# Antibody Fv design against a DUF4156 domain-containing protein

The target is a DUF4156 domain-containing protein from unclassified Betaproteobacteria, and the sequence used here may be just one domain of it. The binding site is largely helical, bordered by loops, and mixes hydrophobic, polar and charged side chains.

Target sequence: MYKVIPAVCLLLLSACAEPARTADSVRITFRSPGEFCEGTGRSIAIERYNMKSKGGALKEALERNNGVPVIDAITRAVYGSESKSETQAAAVGTKACLNYFRGR

Starting antibody, heavy-chain and light-chain variable domains: VH: EVQLQQSGPELVKPGASVKISCKASGYIFIFYSMNWVKQSHGKNLEWIGLIFPYNGKTRYNQKFKGKATLTVDKSSRTAYMELLSLTSEDSAVYYCARDPLLSYYLQVWGAGTTVTVSS VL: DIQMTQTTSSLSASLGDRVTISCRASQDVRIFLHWYQQKPDGTVNLLIFYSDRLHSGVPSRFSGSGSGTDYSLTISNLEQEDIATYFCQQDRSGSLTFGGGTKLEIK

A model of the two together, with the target as the first chain:
């Protein structure tokens, strides 16, 4: 899982000394948050929409995310939306993903 | 395009070990778990376990604890499975397969690696 | 562990037929039931996830149904390329288990 670092801590906002590593790992792999969020992040949003639309609970989805903070953020946004299509859910999730990387 | 390229067939003696590989391409390796599935006699599918490359965490089917060891090399985007103390019952085709994100259905499958244990 | 049973191990049908393959779980698996096709050359493809959702690129003649412990995969208008073995799989318990497979052949 994420450490615990405050990957925690980055997620809880930067006063904590944690998971800059999560953000750094994404930056190392992608040229920008936009590249990640429009690709992998969008795909994650669509998957969680499919789970939600079949009656999967938010708790079941979060447990399957294995504590990855940006994926939790995407998941919570999709579950909290009134999306009626994969396209709408993807937009919701992509936005949540971008907001995660703004730190904020 | 997502691809999983598995290592070639293995012919091994009873009591030995074997390590087979699954090289991934076309996706962000660390965010998707890699699963391993055994197919005996061209028929029965058994889930062996998974590894999540992001943090290296594994989950095993209890039946395969002590038999299989799952590892990853993030830099080469390669997953490995080592099988120990081989017997004829380990002769099978072994697949690697990627889920969408620990969601436990298997979106993309490798072509399989045949392991034959004979004296 | 949740056991998955496909009581029909092989099934023969004619081109154009509607075919239904059954899968039963020993416990309620809710939405966590998926279907795979294994071609004669060993290639495995995901067909259906979450009981009835069609995976991208899968022809619309495939459909899934069921809930609780009883699930079905239906192939309408059977084509030659549908010769394969079909497996169901559950993931509700966090440990994946597969049915024994149903081999579909053309008469």
């Amino acid at each position: 899982m994420y450490k615990v670092i405050p990957a925690v801590c980055l997620l809880l906002l930067s006063a904590c000394a944690e998971p800059a590593r999560t953000a750094d790992s994404v930056r190392i792999t992608f040229r920008s948050p936009g590249e990640f969020c429009e690709g992998t992040g969008r795909s994650i949003a669509i998957e969680r929409y499919n789970m939600k639309s079949k009656g999967g609970a938010l708790k079941e989805a979060l447990e399957r995310n294995n504590g990855v903070p940006v994926i939790d953020a995407i998941t919570r946004a999709v579950y909290g939306s009134e999306s009626k299509s994969e396209t709408q859910a993807a937009a919701v999730g992509t936005k949540a993903c971008l907001n995660y990387f703004r730190g904020r | 395009e997502v691809q999983l390229q598995q290592s070639g067939p293995e012919l091994v003696k009873p009591g030995a070990s074997v390590k087979i590989s699954c090289k991934a391409s076309g996706y962000i390796f660390i965010f998707y778990s890699m699963n391993w599935v055994k197919q005996s006699h061209g028929k029965n599918l058994e889930w062996i376990g998974l590894i999540f490359p992001y943090n290296g965490k594994t989950r095993y089917n209890q039946k395969f604890k002590g038999k299989a060891t799952l590892t990853v090399d993030k830099s080469s985007r390669t997953a490995y499975m080592e099988l120990l103390s081989l017997t004829s019952e380990d002769s099978a085709v072994y697949y690697c397969a990627r889920d969408p994100l620990l969601s436990y259905y298997l979106q993309v499958w490798g072509a399989g690696t045949t392991v034959t244990v004979s004296s | 562990d949740i056991q998955m049973t496909q009581t029909t191990s092989s099934l023969s049908a004619s081109l154009g037929d509607r075919v239904t393959i059954s899968c039963r779980a020993s416990q309620d698996v809710r939405i966590f039931l998926h279907w795979y096709q294994q071609k004669p050359d060993g290639t495995v493809n995901l067909l259906i996830f979450y009981s009835d959702r069609l995976h991208s690129g899968v022809p619309s003649r495939f459909s899934g149904s069921g809930s609780g412990t009883d699930y079905s995969l239906t192939i309408s208008n059977l084509e030659q390329e549908d010769i394969a073995t079909y497996f169901c799989q559950q993931d509700r318990s966090g440990s994946l288990t597969f049915g024994g497979g149903t081999k579909l052949e053309i008469k």

All structures and effects described here are computed, coming from structure prediction and not from experiment. Numbering runs sequentially along each chain and follows no antibody scheme. Antibody residues are labelled heavy-chain or light-chain, and all others belong to the target. Each mutant is made from, and compared with, the best design so far.

## Light-chain CDR-L2 and CDR-L1

Light-chain R53K changes a CDR-L2 arginine that hydrogen-bonds to target Asn50 and Ser53 and lies against Lys54. The modelled interface improves, and the substitution is carried forward. The lysine keeps the bond to Asn50 and the contact with Lys54, gives up the bond to Ser53, and now also packs against Asn50. Its slimmer tip may sit more easily on this helix while supplying the same charge.

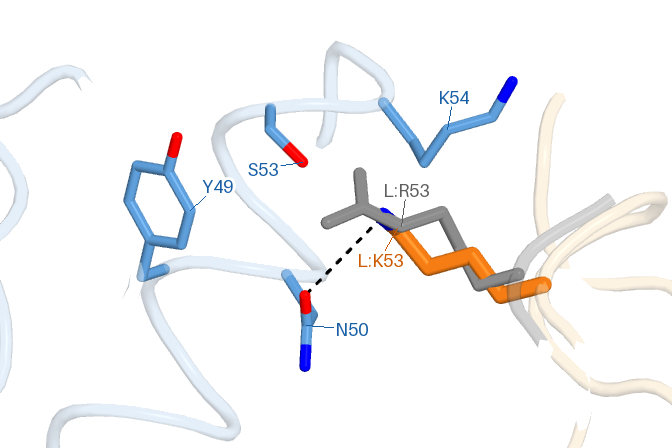
Light-chain R53K beside target Tyr49, Asn50, Ser53 and Lys54, with the old side chain in gray, the new one in orange and target residues in blue. Each close-up shows one of several predicted models, with close polar atoms joined by dashes; the text goes by what most predictions agree on, which may be fewer bonds.

In CDR-L1, light-chain F32H replaces a phenylalanine that rests against target Glu60 and Arg64. The modelled interface deteriorates sharply, and the mutant is dropped. The complex cannot be placed with confidence, so there are no reliable new contacts to read. A smaller, more polar ring may be a poor cover for the aliphatic parts of these target side chains.

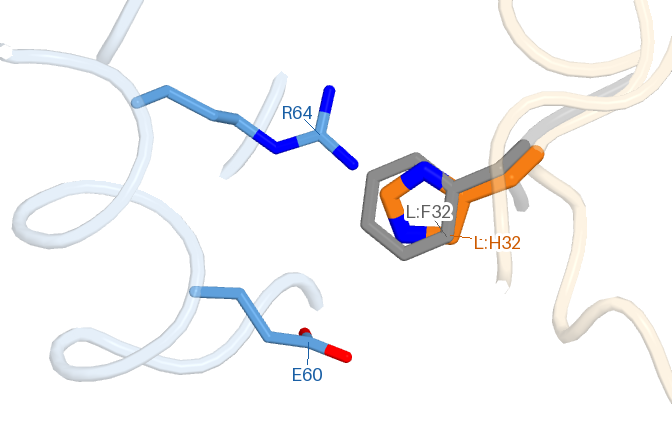
Light-chain F32H overlaid on the earlier design's pose, with target Glu60 and Arg64.

Light-chain F32K puts a lysine in place of that same ring next to target Glu60 and Arg64. The result is a large deterioration of the modelled interface, so the phenylalanine stays. Again the binding arrangement is too uncertain to interpret. Lysine could in principle pair with Glu60, but it lacks a flat hydrophobic face and would bring positive charge close to Arg64.

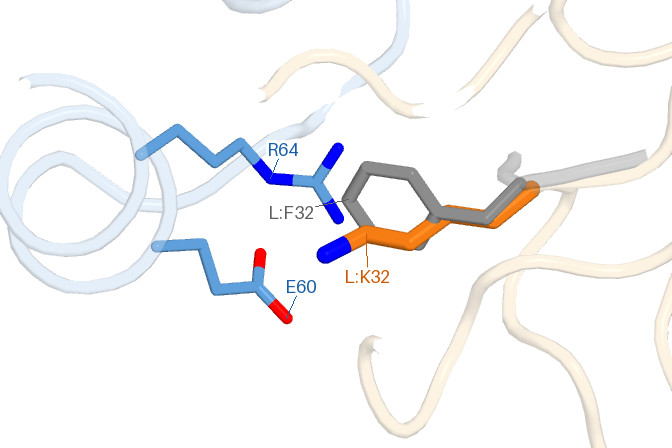
Light-chain F32K overlaid on the earlier design's pose, near target Glu60 and Arg64.

## The light-chain framework and CDR-L3, with heavy-chain CDR-H1

Light-chain F49K alters a framework phenylalanine that only grazes target Asn50. The modelled interface deteriorates, and the substitution is not kept. The lysine finds no lasting target partner, and although a few contacts appear elsewhere, neighbouring light-chain Tyr50 stops packing against Glu47. The phenylalanine may matter mostly as a support for the residues around it.

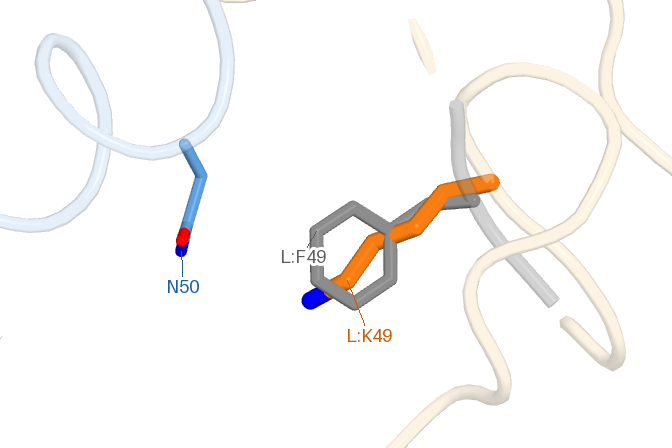
Light-chain F49K with target Asn50.

One mutant combines heavy-chain I28Y with light-chain D52E/D91N. Beforehand, heavy-chain Ile28 in CDR-H1 touches target Phe30, light-chain Asp52 in CDR-L2 forms a salt bridge with Lys54, and light-chain Asp91 in CDR-L3 forms one with Arg64. Together the substitutions make the modelled interface deteriorate, and none is retained.

The tyrosine stays on Phe30 and adds a hydrogen bond to Glu35, while the glutamate preserves the Lys54 bridge. The asparagine exchanges the Arg64 bridge for a backbone hydrogen bond. CDR-H3 contacts also rearrange, with heavy-chain Leu102 leaving Arg48 and Ile71. The loss cannot be assigned to any one substitution.

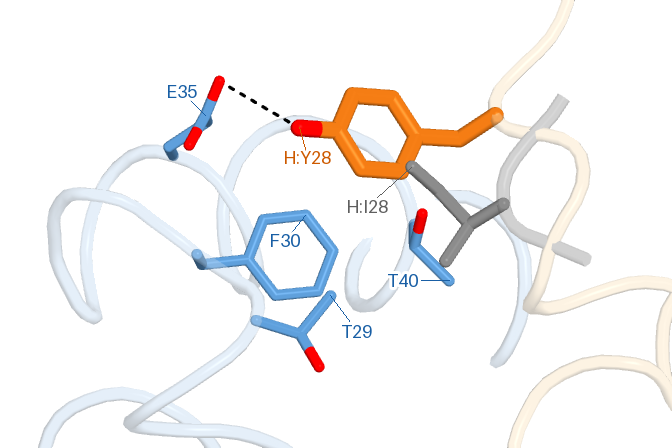
Heavy-chain I28Y with target Thr29, Phe30, Glu35 and Thr40.

## CDR-L1 and the heavy-chain loops

Light-chain I31V shortens a CDR-L1 isoleucine that packs against target Met51 and Lys54. With valine the modelled interface deteriorates, so isoleucine remains. The new side chain still meets Lys54 but no longer reaches Met51, suggesting that this position benefits from hydrophobic reach.

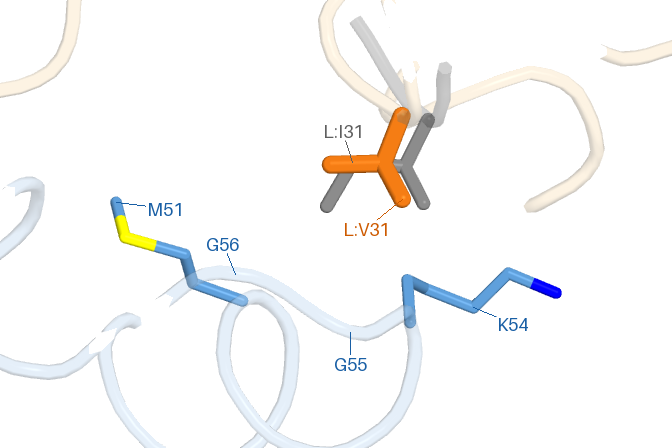
Light-chain I31V with target Met51, Lys54, Gly55 and Gly56.

Heavy-chain L101F enlarges a CDR-H3 leucine whose partner is target Ile44. Here the modelled interface improves, and this mutant, which also carries light-chain R53K, becomes the best design so far. The phenylalanine spreads across Ser43, Ile44 and Glu47 and makes a backbone hydrogen bond to Arg48. Heavy-chain Leu102 gives up Arg48 and Ile71, and both it and heavy-chain Ser103 gain contact with Arg64. The broader ring probably covers the helix face more fully, though the resettled loop may contribute too.

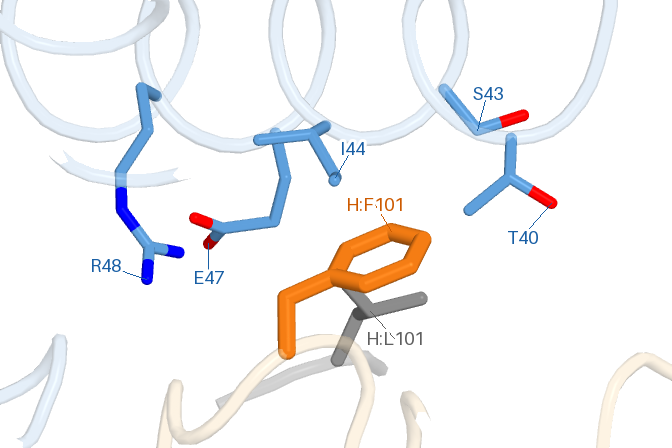
Heavy-chain L101F with target Thr40, Ser43, Ile44, Glu47 and Arg48.

Heavy-chain I28T makes a polar residue of the CDR-H1 isoleucine lying against target Phe30. The modelled interface is essentially unchanged, and the substitution is not adopted. Threonine maintains the Phe30 contact and adds a hydrogen bond to Thr40. That bond may only offset the cost of taking a hydroxyl away from water.

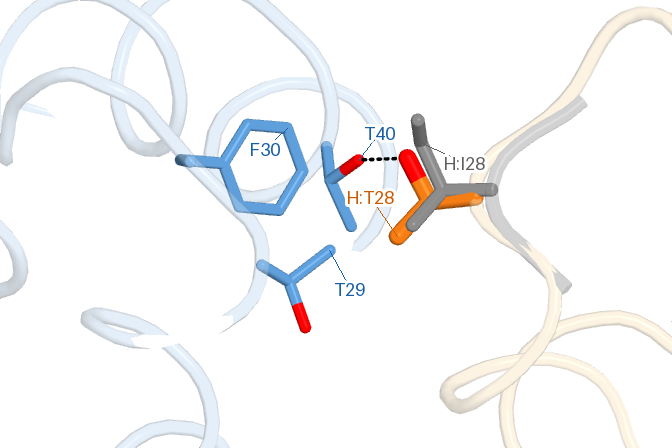
Heavy-chain I28T with target Thr29, Phe30 and Thr40.

Light-chain I31T makes the same exchange in CDR-L1, where the isoleucine now packs against target Lys54 alone. The modelled interface deteriorates, and the mutant is set aside. Threonine touches Lys54 and hydrogen-bonds to its backbone, but light-chain Phe32 loses its packing on Glu60 and Arg64, and light-chain Tyr50 its packing on Glu47. As with valine, a smaller side chain seems to seat this region less well, and the added bond does not compensate.

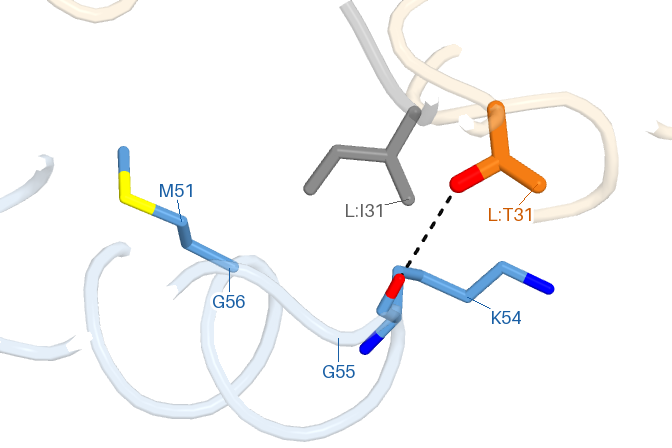
Light-chain I31T with target Met51, Lys54, Gly55 and Gly56.

## Heavy-chain CDR-H3

Heavy-chain Y105K replaces a tyrosine that both packs against target Glu47 and hydrogen-bonds to it. This makes the modelled interface deteriorate, and the tyrosine is kept. Lysine does form a salt bridge with Glu47, but the tyrosine's packing is gone and heavy-chain Phe101 loses its own contact with that glutamate. Glu47 appears better served by aromatic cover and a neutral hydrogen bond than by an opposite charge here.

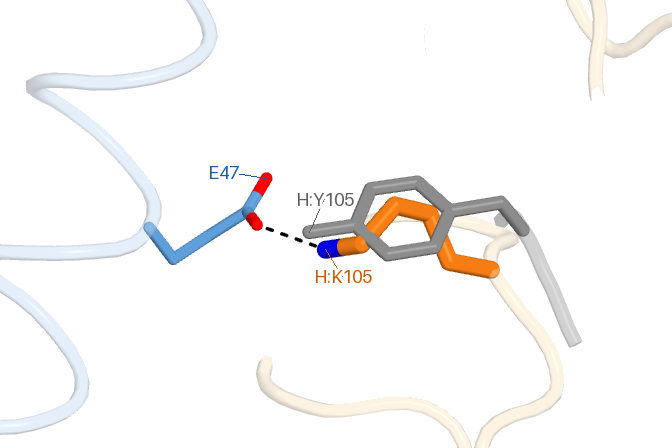
Heavy-chain Y105K with target Glu47.

Heavy-chain L102V trims a leucine in contact with target Arg64 and Asn65. The modelled interface deteriorates, leaving the best design so far as it is. Valine instead lies against Glu47, Arg48 and Ile71, with a backbone hydrogen bond to Arg48. Meanwhile heavy-chain Phe101 moves from Ser43 and Ile44 to Asn66 and Ile71. The shorter, beta-branched residue probably reorients the loop, costing its neighbour a good seat on the helix.

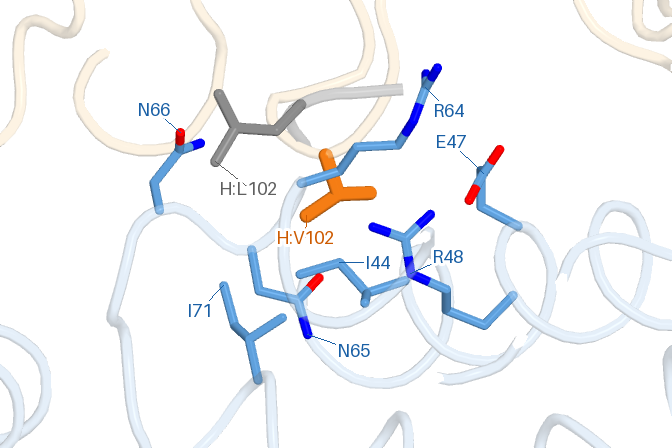
Heavy-chain L102V with target Ile44, Glu47, Arg48, Arg64, Asn65, Asn66 and Ile71.

## Aromatic positions around CDR-H3

Light-chain F32V swaps the ring on target Glu60 and Arg64 for a small aliphatic side chain. The modelled interface deteriorates, plainly but not drastically, and the mutant is discarded. Valine scarcely reaches Arg64, and a new salt bridge from light-chain Arg92 to Glu60 does not make up the difference. Taken with histidine and lysine, this suggests that the position needs both hydrophobicity and size, with polarity the more costly departure.

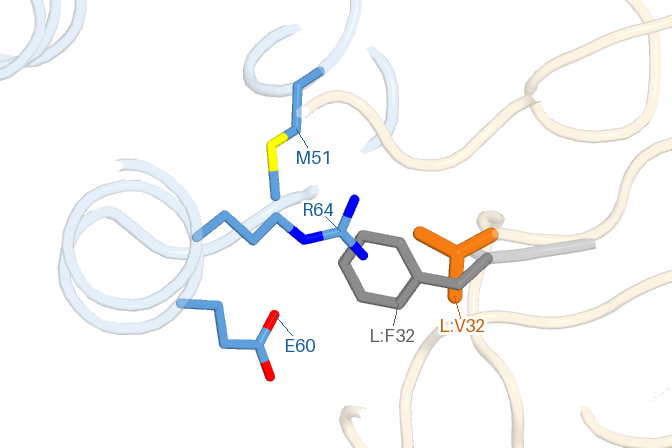
Light-chain F32V with target Met51, Glu60 and Arg64.

Heavy-chain F52K changes a CDR-H2 phenylalanine that packs against target Val68. The modelled interface deteriorates, so this substitution goes no further. The lysine only brushes Asn66, and the antibody shifts on the target. Heavy-chain Tyr54 leaves Val68 and heavy-chain Phe31 leaves Phe36, although CDR-H3 gains hydrogen bonds to Glu47 and Arg48. Hydrophobic contact with the Val68 loop likely helps to fix the antibody's orientation.

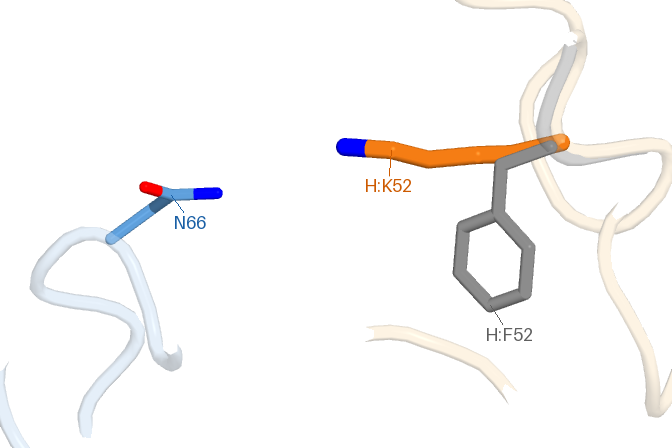
Heavy-chain F52K with target Asn66, the earlier antibody overlaid on the new pose.

Light-chain Y50I replaces a CDR-L2 tyrosine that hydrogen-bonds to target Glu47 and packs against Glu47, Asn50, Met51 and Lys54. A steep deterioration of the modelled interface follows, and the tyrosine stays. Isoleucine retains only Asn50 and Lys54, and light-chain Phe49 loses touch with Asn50. Hydrophobicity alone seems insufficient where a long ring can span the helix and offer Glu47 a hydroxyl.

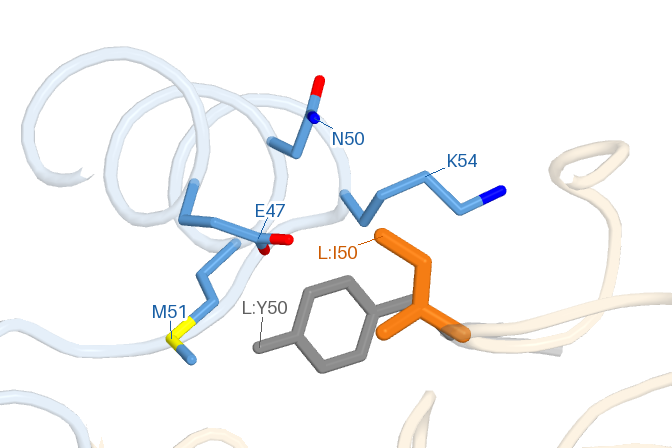
Light-chain Y50I with target Glu47, Asn50, Met51 and Lys54.

## CDR-H1, CDR-L1 and CDR-L3

Heavy-chain F31L is combined with light-chain I31F/D91G. Before the substitutions, heavy-chain Phe31 packs against target Phe36 and Thr40, light-chain Ile31 rests on Lys54, and light-chain Asp91 forms a salt bridge with Arg64. The modelled interface improves, and all three are kept.

The leucine contacts target Ile28 and Phe36, the new phenylalanine extends over Met51, Lys54 and Gly56, and the glycine makes a backbone hydrogen bond to Arg64. Heavy-chain Phe52 and Asn55 also engage Asn66, while a few contacts lapse elsewhere. Broader coverage from light-chain position 31 would fit the earlier losses with smaller residues, but no mutant separates the three contributions.

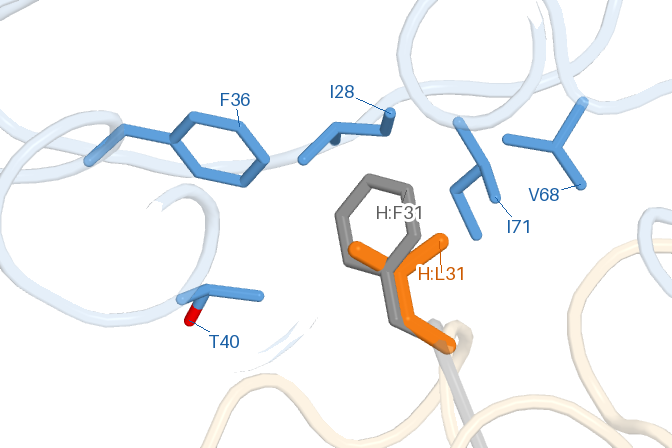
Heavy-chain F31L with target Ile28, Phe36, Thr40, Val68 and Ile71.

## The resulting design

The best design overall carries heavy-chain F31L/L101F and light-chain I31F/R53K/D91G. Its modelled interface is greatly improved over the starting one and is predicted with confidence.

Final sequences: VH: EVQLQQSGPELVKPGASVKISCKASGYIFILYSMNWVKQSHGKNLEWIGLIFPYNGKTRYNQKFKGKATLTVDKSSRTAYMELLSLTSEDSAVYYCARDPFLSYYLQVWGAGTTVTVSS VL: DIQMTQTTSSLSASLGDRVTISCRASQDVRFFLHWYQQKPDGTVNLLIFYSDKLHSGVPSRFSGSGSGTDYSLTISNLEQEDIATYFCQQGRSGSLTFGGGTKLEIK

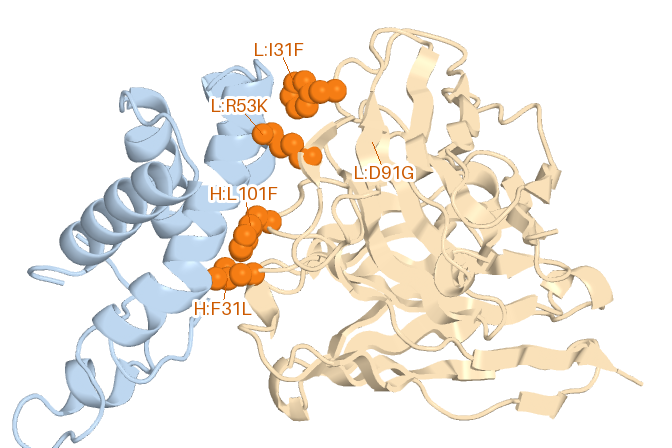
The whole final complex, with the target in pale blue, the antibody in pale orange and side chains that differ from the start as orange spheres.

## What the target wants from a binder

The predictions favor aromatic side chains along the target helix from Ser43 to Lys54. Heavy-chain Phe101 covers Ser43, Ile44 and Glu47, while light-chain Tyr50 and heavy-chain Tyr105 each give Glu47 both packing and a hydrogen bond. Light-chain Phe32 against Glu60 and Arg64 is, like light-chain Tyr50, especially sensitive to replacement.

Around this core, they favor a large hydrophobic residue at light-chain 31 over Met51 and Lys54, and phenylalanine at heavy-chain 52 against Val68. Heavy-chain Leu102 and light-chain Phe49 appear useful as supports, and lysine is preferred to arginine at light-chain 53. Salt bridges from light-chain Arg30 to Glu60 and light-chain Asp52 to Lys54 persist, though their value is not tested in isolation. The best design does without the bridge from light-chain 91 to Arg64, and heavy-chain 28 accepts either isoleucine or threonine.

The predictions argue against replacing interface aromatics with lysine, shrinking light-chain 31, 32 or 50 or heavy-chain 102, and trading established packing for a new hydrogen bond or salt bridge.